# Mutational analysis of a minibinder against MoaD

A phenylalanine just short of the C-terminus is the most distinctive residue of the site studied on molybdenum cofactor biosynthesis protein MoaD from Actinomycetaceae. The site also includes hydrophobic strand residues and a charged loop.

Target sequence: MATIRFFAGAAEAAGRSTVSVESAPTVARLLQQVSEGNDVLEKVISRSLLLAEGKKVLPTDSAESIDTLDVLPPFAGG

Starting minibinder, 87 residues: HLTPKERARRQEAQGLATIAITAIEKRRKKLSPSAVKEIIRIAERLKAIKSDKEALRLLKQLFRALKKNGVDFDLDVVEQPMEGFLQ

Predicted starting complex, target first:
Amino acid sequence: MATIRFFAGAAEAAGRSTVSVESAPTVARLLQQVSEGNDVLEKVISRSLLLAEGKKVLPTDSAESIDTLDVLPPFAGG
Amino acid sequence: HLTPKERARRQEAQGLATIAITAIEKRRKKLSPSAVKEIIRIAERLKAIKSDKEALRLLKQLFRALKKNGVDFDLDVVEQPMEGFLQ
């Protein structure tokens, strides 16, 4: 199980700030469990900074060891 | 009585503080007790703060302390909050 935390506009698009999902091989697959069928959330995620343990990760990165994935949309400047 | 823009900035700062606490908790065994205590104290003040200027100051202090202790954030994450509060 992994926890995804959505911040600011990502939480608004997801309709909740926290969700637990099954572990997945990649960050993209992890997020797909929440974003599938939600075009607004998919677009927000594509523009968001993805953090695991404070480090930036890419959708293609392995997610098997990720306990918490943070989705932080761009802020500042608008 | 926060404007939507002020609310968004506070939520972003609180989100970054929450992320920092999580990163420190995962690294607790590798950090000195005083470093952990200092960082958590800054993050908790940031979550409770009501001033944008003070929030920006605390956020910079927090991220520099994290970087000094081996928690690497993207530099844009640190600088983006600073620009938002100064506008």

All structures and outcomes described here were computed, and none rests on a measured affinity.

## Round 1: P81I

P81I scored far above the starting design and became the running best. The start could not be placed reliably on the target, whereas the mutant adopted a pose with I81, in helix 4, grazing target L72. So slight a contact hardly explains the gain, and removing a helix-disrupting proline may have mattered more.

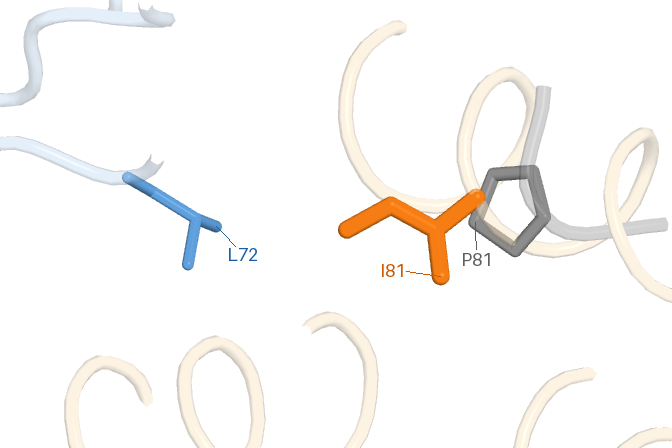
P81I near target L72, with the old binder laid onto the new pose (old side chain gray, new one orange, target residues blue). The close-ups each come from a single predicted structure, whose polar contacts are dashed; the discussion ignores those that don't recur across predictions.

## Round 2: I81F

I81F was strongly disfavored by the calculation and was discarded. The ring packed against target L72 and F75, but the binder lost contacts elsewhere, including the hydrogen bond from its R27 to the backbone of target E53. Accommodating the larger side chain may have displaced other parts of the interface.

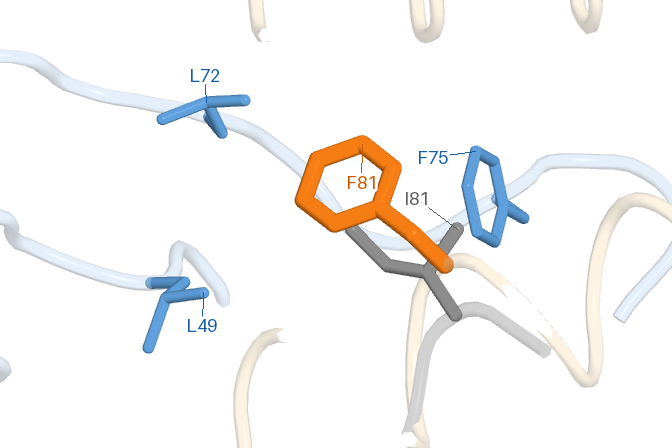
I81F beside target L49, L72 and F75.

## Round 3: E12M

E12M, in helix 1, scored far below the running best. Glutamate had lain against target L72, P74 and F75, and methionine kept only L72 and F75. Binder K26 and R27 also lost their contacts with target E53. A long hydrophobic side chain apparently fitted poorly despite the nonpolar surroundings.

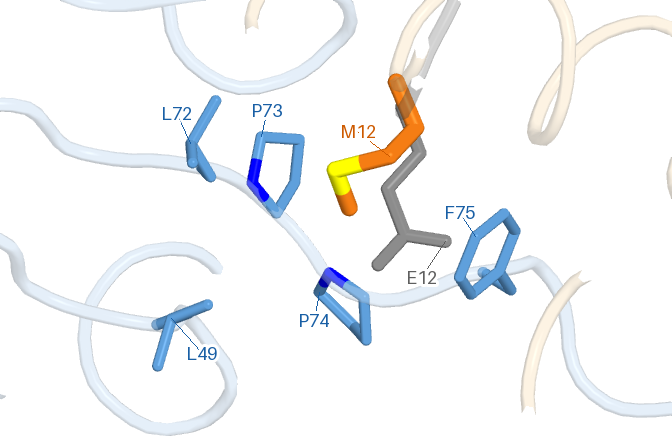
E12M with target L72, P74 and F75.

## Round 4: E12I+G15A

E12I+G15A was predicted to destabilize the complex and was not kept. Binder I12 retained target F75 but lost L72 and P74, while A15 packed against target F7, which glycine had only brushed. Binder K26 and R27 again let go of target E53. The effects of the two mutations could not be separated.

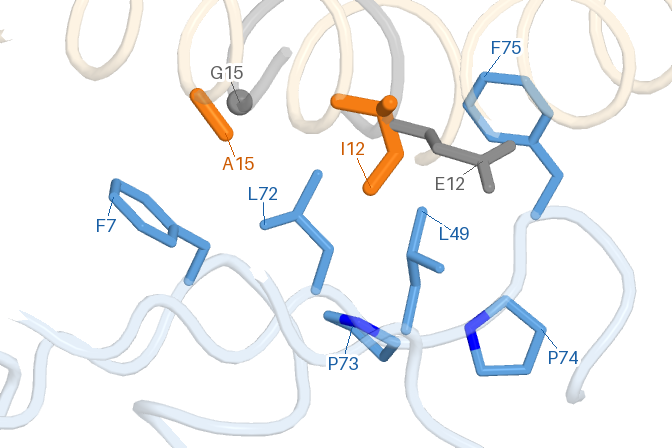
E12I+G15A with target F7, L72, P74 and F75.

## Round 5: E12A

The calculation favored E12A, which was carried forward. Of glutamate's target partners, alanine kept only F75, and binder I19 lost target L72, but binder Q80 and I81 now reached that same F75. A small residue at position 12 may let helix 4 close on the ring, which would also fit the poorer results with methionine and isoleucine.

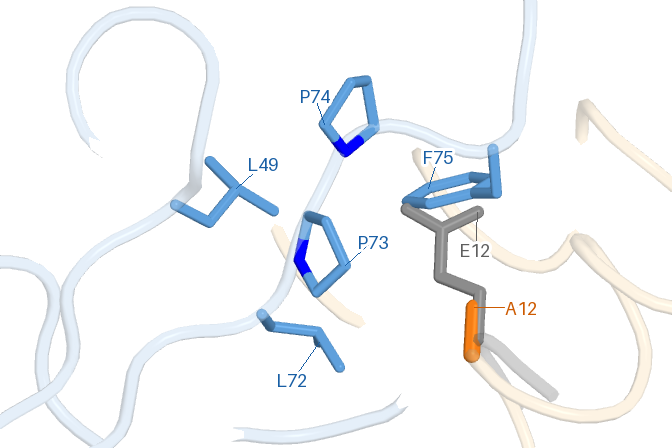
E12A beside target L72, P74 and F75.

## Round 6: I19W

I19W was predicted to be severely damaging. In the running best, I19 of helix 1 rested on target F7 and D70, both strand residues. With tryptophan, no reliable binding pose emerged, possibly because the indole was too large to fit between helix and sheet.

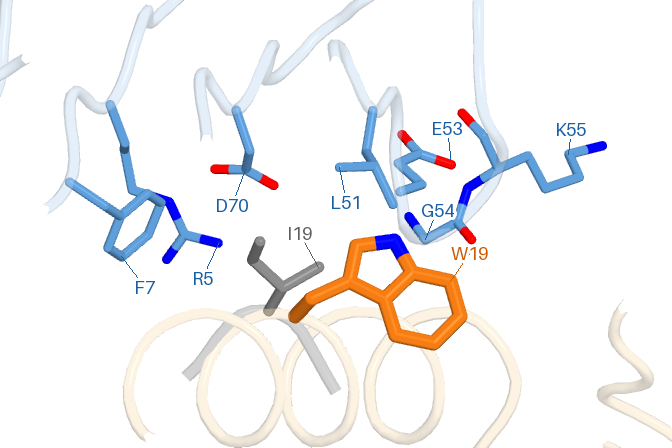
I19W laid onto the earlier design's pose, near target F7, L51 and D70.

## Round 7: V77E

V77E, in helix 4, was expected to hurt greatly and was dropped. Valine had packed against target L51, whereas glutamate lay against target L49 and K56 and formed a salt bridge with the latter. The pose shifted, separating binder R27 from target E53 and binder D72 from target K55. The new ion pair seemed a poor substitute for hydrophobic packing on the sheet.

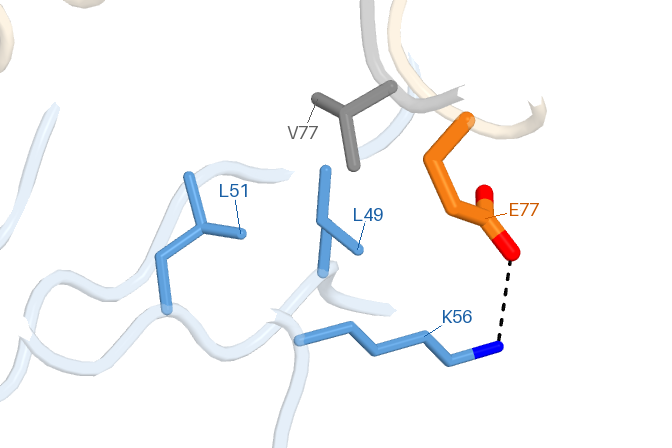
V77E among target L49, L51 and K56.

## Round 8: G84A

G84A scored above the running best and replaced it. Glycine had made no persistent contact, and alanine only grazed target F75, while binder A8 lost its contact with that ring. The contacts explained little, but alanine's greater helix propensity may have steadied the end of helix 4.

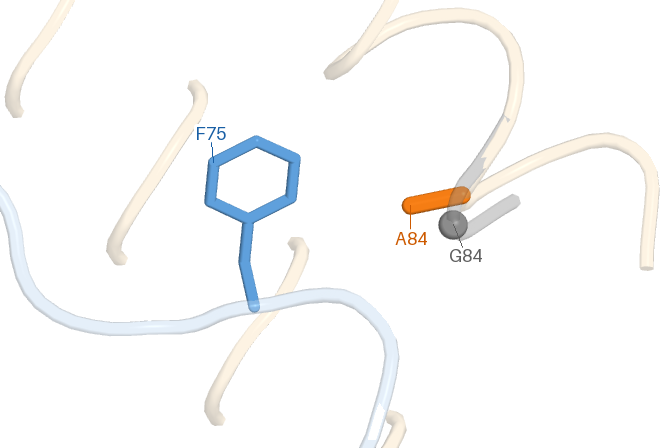
G84A next to target F75.

## Round 9: I19R

The calculation strongly disfavored I19R. Isoleucine had packed against target F7 and D70, and although arginine could in principle pair with that aspartate, the mutant could not be placed with confidence. Together with the tryptophan result, this suggested that position 19 needed a compact hydrophobic side chain.

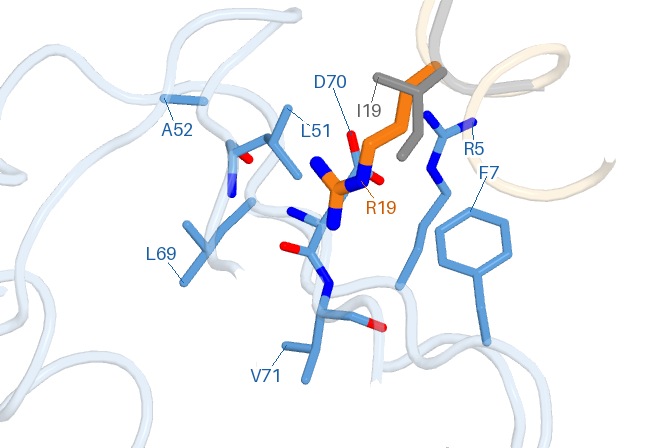
I19R laid onto the earlier design's pose, near target R5, F7 and D70.

## Round 10: G15A+A17G

G15A+A17G was predicted to stabilize the complex, and both mutations were kept. Binder A15 turned a glancing contact with target F7 into packing, while position 17 had no lasting target contact before or after. Binder T22 shifted its packing from target R5 to T68. A methyl group against the aromatic ring was a plausible source of the gain, but G15A was never tested alone and had also been part of the disfavored pair in round 4.

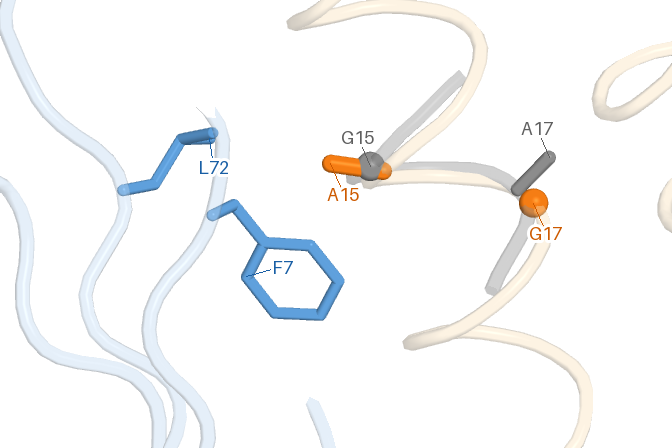
G15A+A17G with target F7 and L72.

## Round 11: D74L

D74L scored about level with the running best, which was retained. In the binder loop before helix 4, D74 had formed a backbone-to-backbone hydrogen bond with target G54, and leucine packed against that glycine instead. Gains elsewhere, such as binder I19 on target L51, may have offset the loss of binder V77's contact with that leucine and other changes along the loop.

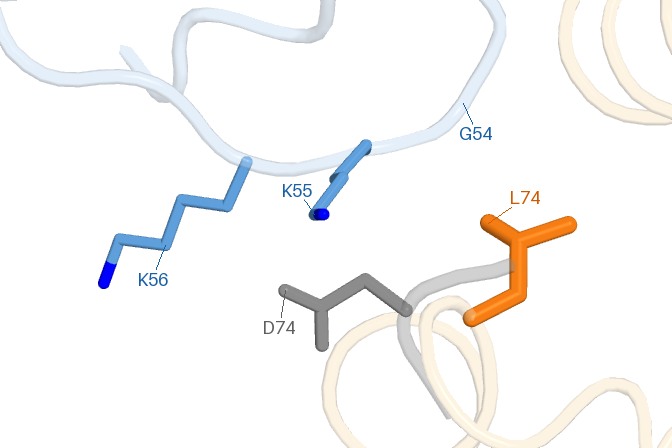
D74L alongside target G54, K55 and K56.

## Round 12: D72Y

D72Y was predicted to destabilize the complex severely. The loop aspartate had packed against target K55 and formed a salt bridge with it, whereas tyrosine found no stable partner. The hydrogen bonds from binder R27 and D74 to the backbone of target E53 and G54 also disappeared, suggesting that the bulky ring disturbed the fit along this whole target loop.

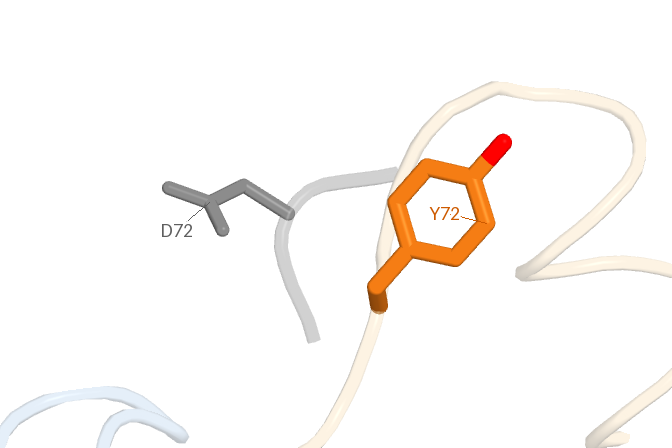
D72Y with the old binder laid onto the new pose and no target residue close enough to be drawn.

## Round 13: R27E+I81V

R27E+I81V was predicted to be tolerated but offered no advantage and was not adopted. In helix 1, E27 lost arginine's hydrogen bond to the backbone of target E53, while binder V81 still rested on target F75. Unless the mutations offset each other, that hydrogen bond was dispensable and a smaller branched residue sufficed at position 81.

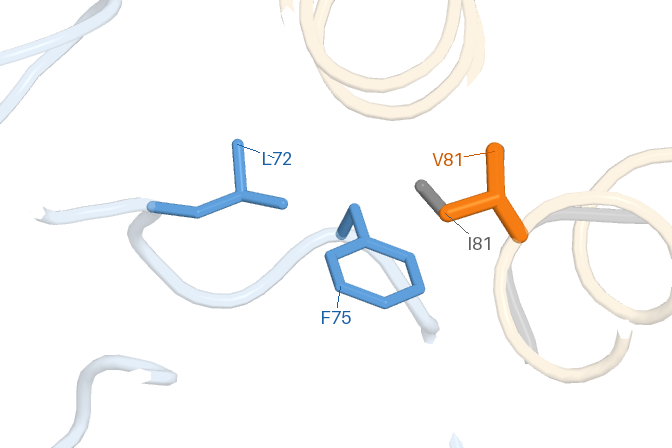
I81V near target L72 and F75.

## Round 14: A23Y+K26R

A23Y+K26R, both in helix 1, scored below the running best. Tyrosine extended alanine's contact with target E53 to G54. Arginine kept lysine's salt bridge to target D67, added another to E53 and hydrogen-bonded to T68. Against these gains, binder T22, R27 and D72 lost contacts with target T68, E53 and K55, respectively. The added bulk may have crowded the target loop, though neither mutation could be blamed individually.

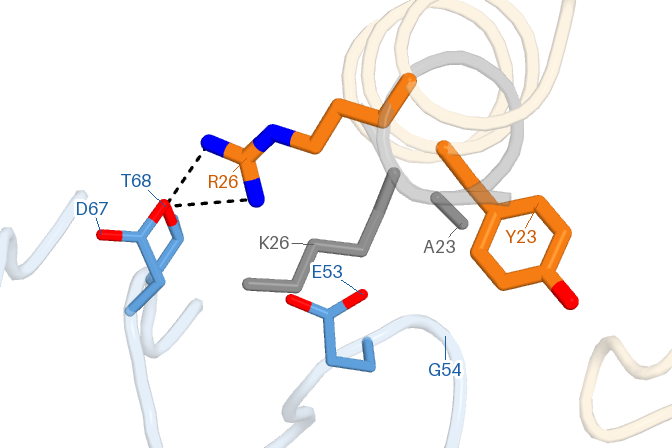
A23Y+K26R with target E53, G54, D67 and T68.

## Round 15: D72G

D72G was expected neither to help nor to hurt, and the aspartate stayed. Glycine gave up the salt bridge and only skimmed target K55, and binder R27 came close to that like-charged lysine. The salt bridge therefore appeared nonessential, pointing to tyrosine's bulk as the likelier problem in round 12.

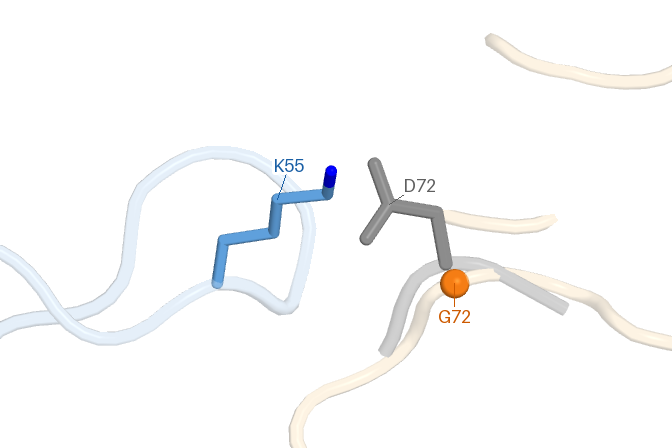
D72G next to target K55.

## Round 16: D74Q

The calculation was indifferent to D74Q, leaving the running best unchanged. Glutamine preserved the backbone hydrogen bond with target G54, and it both packed against target K56 and hydrogen-bonded to its backbone. These extra contacts brought no evident benefit. As with leucine, side-chain identity at binder position 74 seemed to matter little.

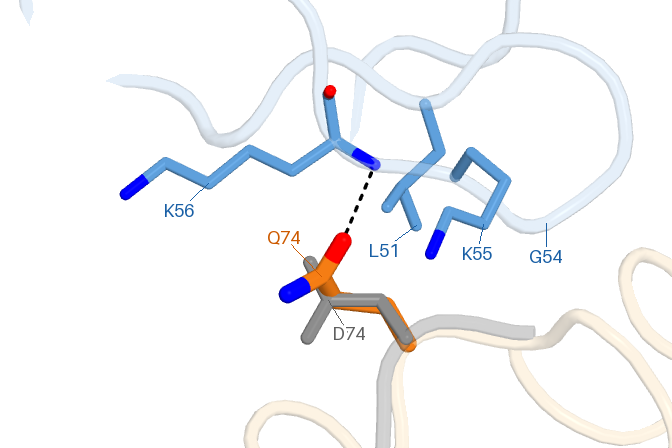
D74Q with target L51, G54, K55 and K56.

## Round 17: I19Y+Q80Y

I19Y+Q80Y scored far below the running best. Binder I19 had contacted target F7 and D70, and binder Q80 had lain against target F75, but the double mutant yielded no trustworthy pose. The earlier results at position 19 made I19Y the likelier cause, although Q80Y was not tested separately.

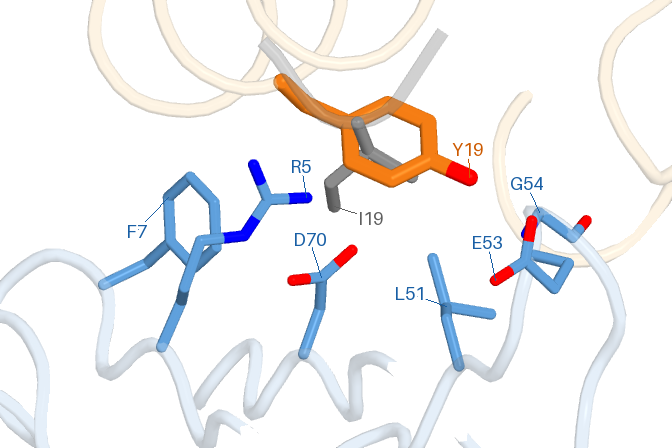
I19Y near target F7, L51 and D70.

## Round 18: T18E

T18E, in helix 1, was predicted to be neutral and was not carried forward. Glutamate packed against target F7 as threonine had, presumably through its methylene groups. Binder K26 gained a hydrogen bond to the backbone of target S65, without apparent benefit.

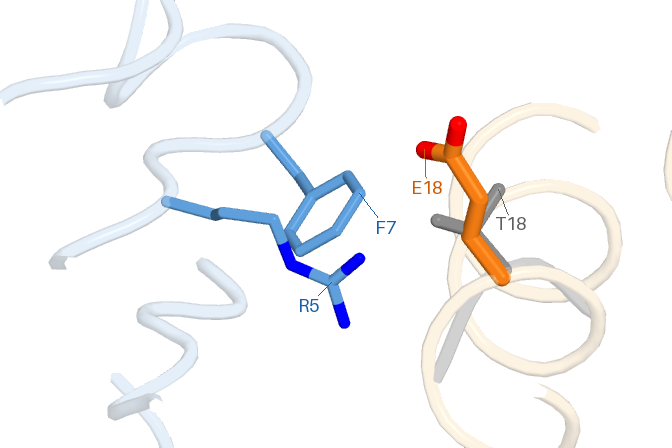
T18E beside target R5 and F7.

## The final design

The best design overall came from round 10 and carried E12A+G15A+A17G+P81I+G84A. It scored far above the start, and its interface was predicted with confidence.

Final sequence: HLTPKERARRQAAQALGTIAITAIEKRRKKLSPSAVKEIIRIAERLKAIKSDKEALRLLKQLFRALKKNGVDFDLDVVEQIMEAFLQ

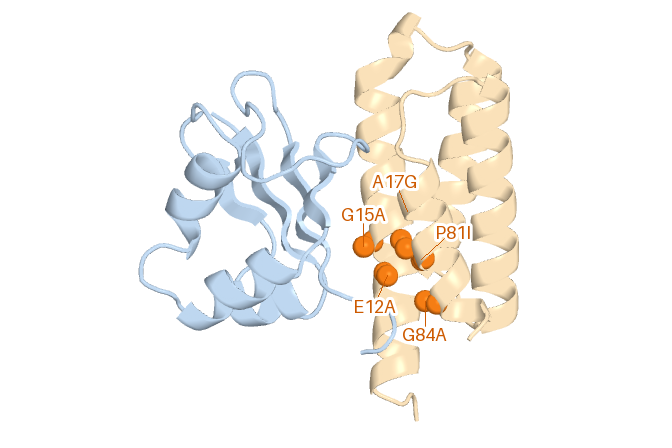
The final complex, with the target pale blue, the binder pale orange and side chains that differ from the start as orange spheres.

## What this target wants from a binder

The predictions favored compact side chains around two target phenylalanines. Target F7 was covered by binder A15, T18 and I19, and every variant with a larger residue in place of that isoleucine lost its reliable pose. Target F75 was held by binder A12, Q80 and I81, with alanine preferred at 12 and a branched aliphatic residue, rather than proline or phenylalanine, at 81. Nonpolar binder V77 covered target L49 and L51, and alanine was favored over glycine at binder position 84.

On the polar side, binder T22 hydrogen-bonded to target R5 and binder K26 paired with target D67, though the need for neither bond was tested. Binder R27, D72 and D74 engaged the target's E53–K55 loop, yet each could be replaced in at least one variant without a predicted cost.

The calculation disfavored bulky replacements at binder positions 12, 19, 72 and 81, glutamate at 77, and enlarging 23 and 26 together. Overall, it favored a close fit of small and branched residues, and extra salt bridges or hydrogen bonds did not by themselves signal a better design.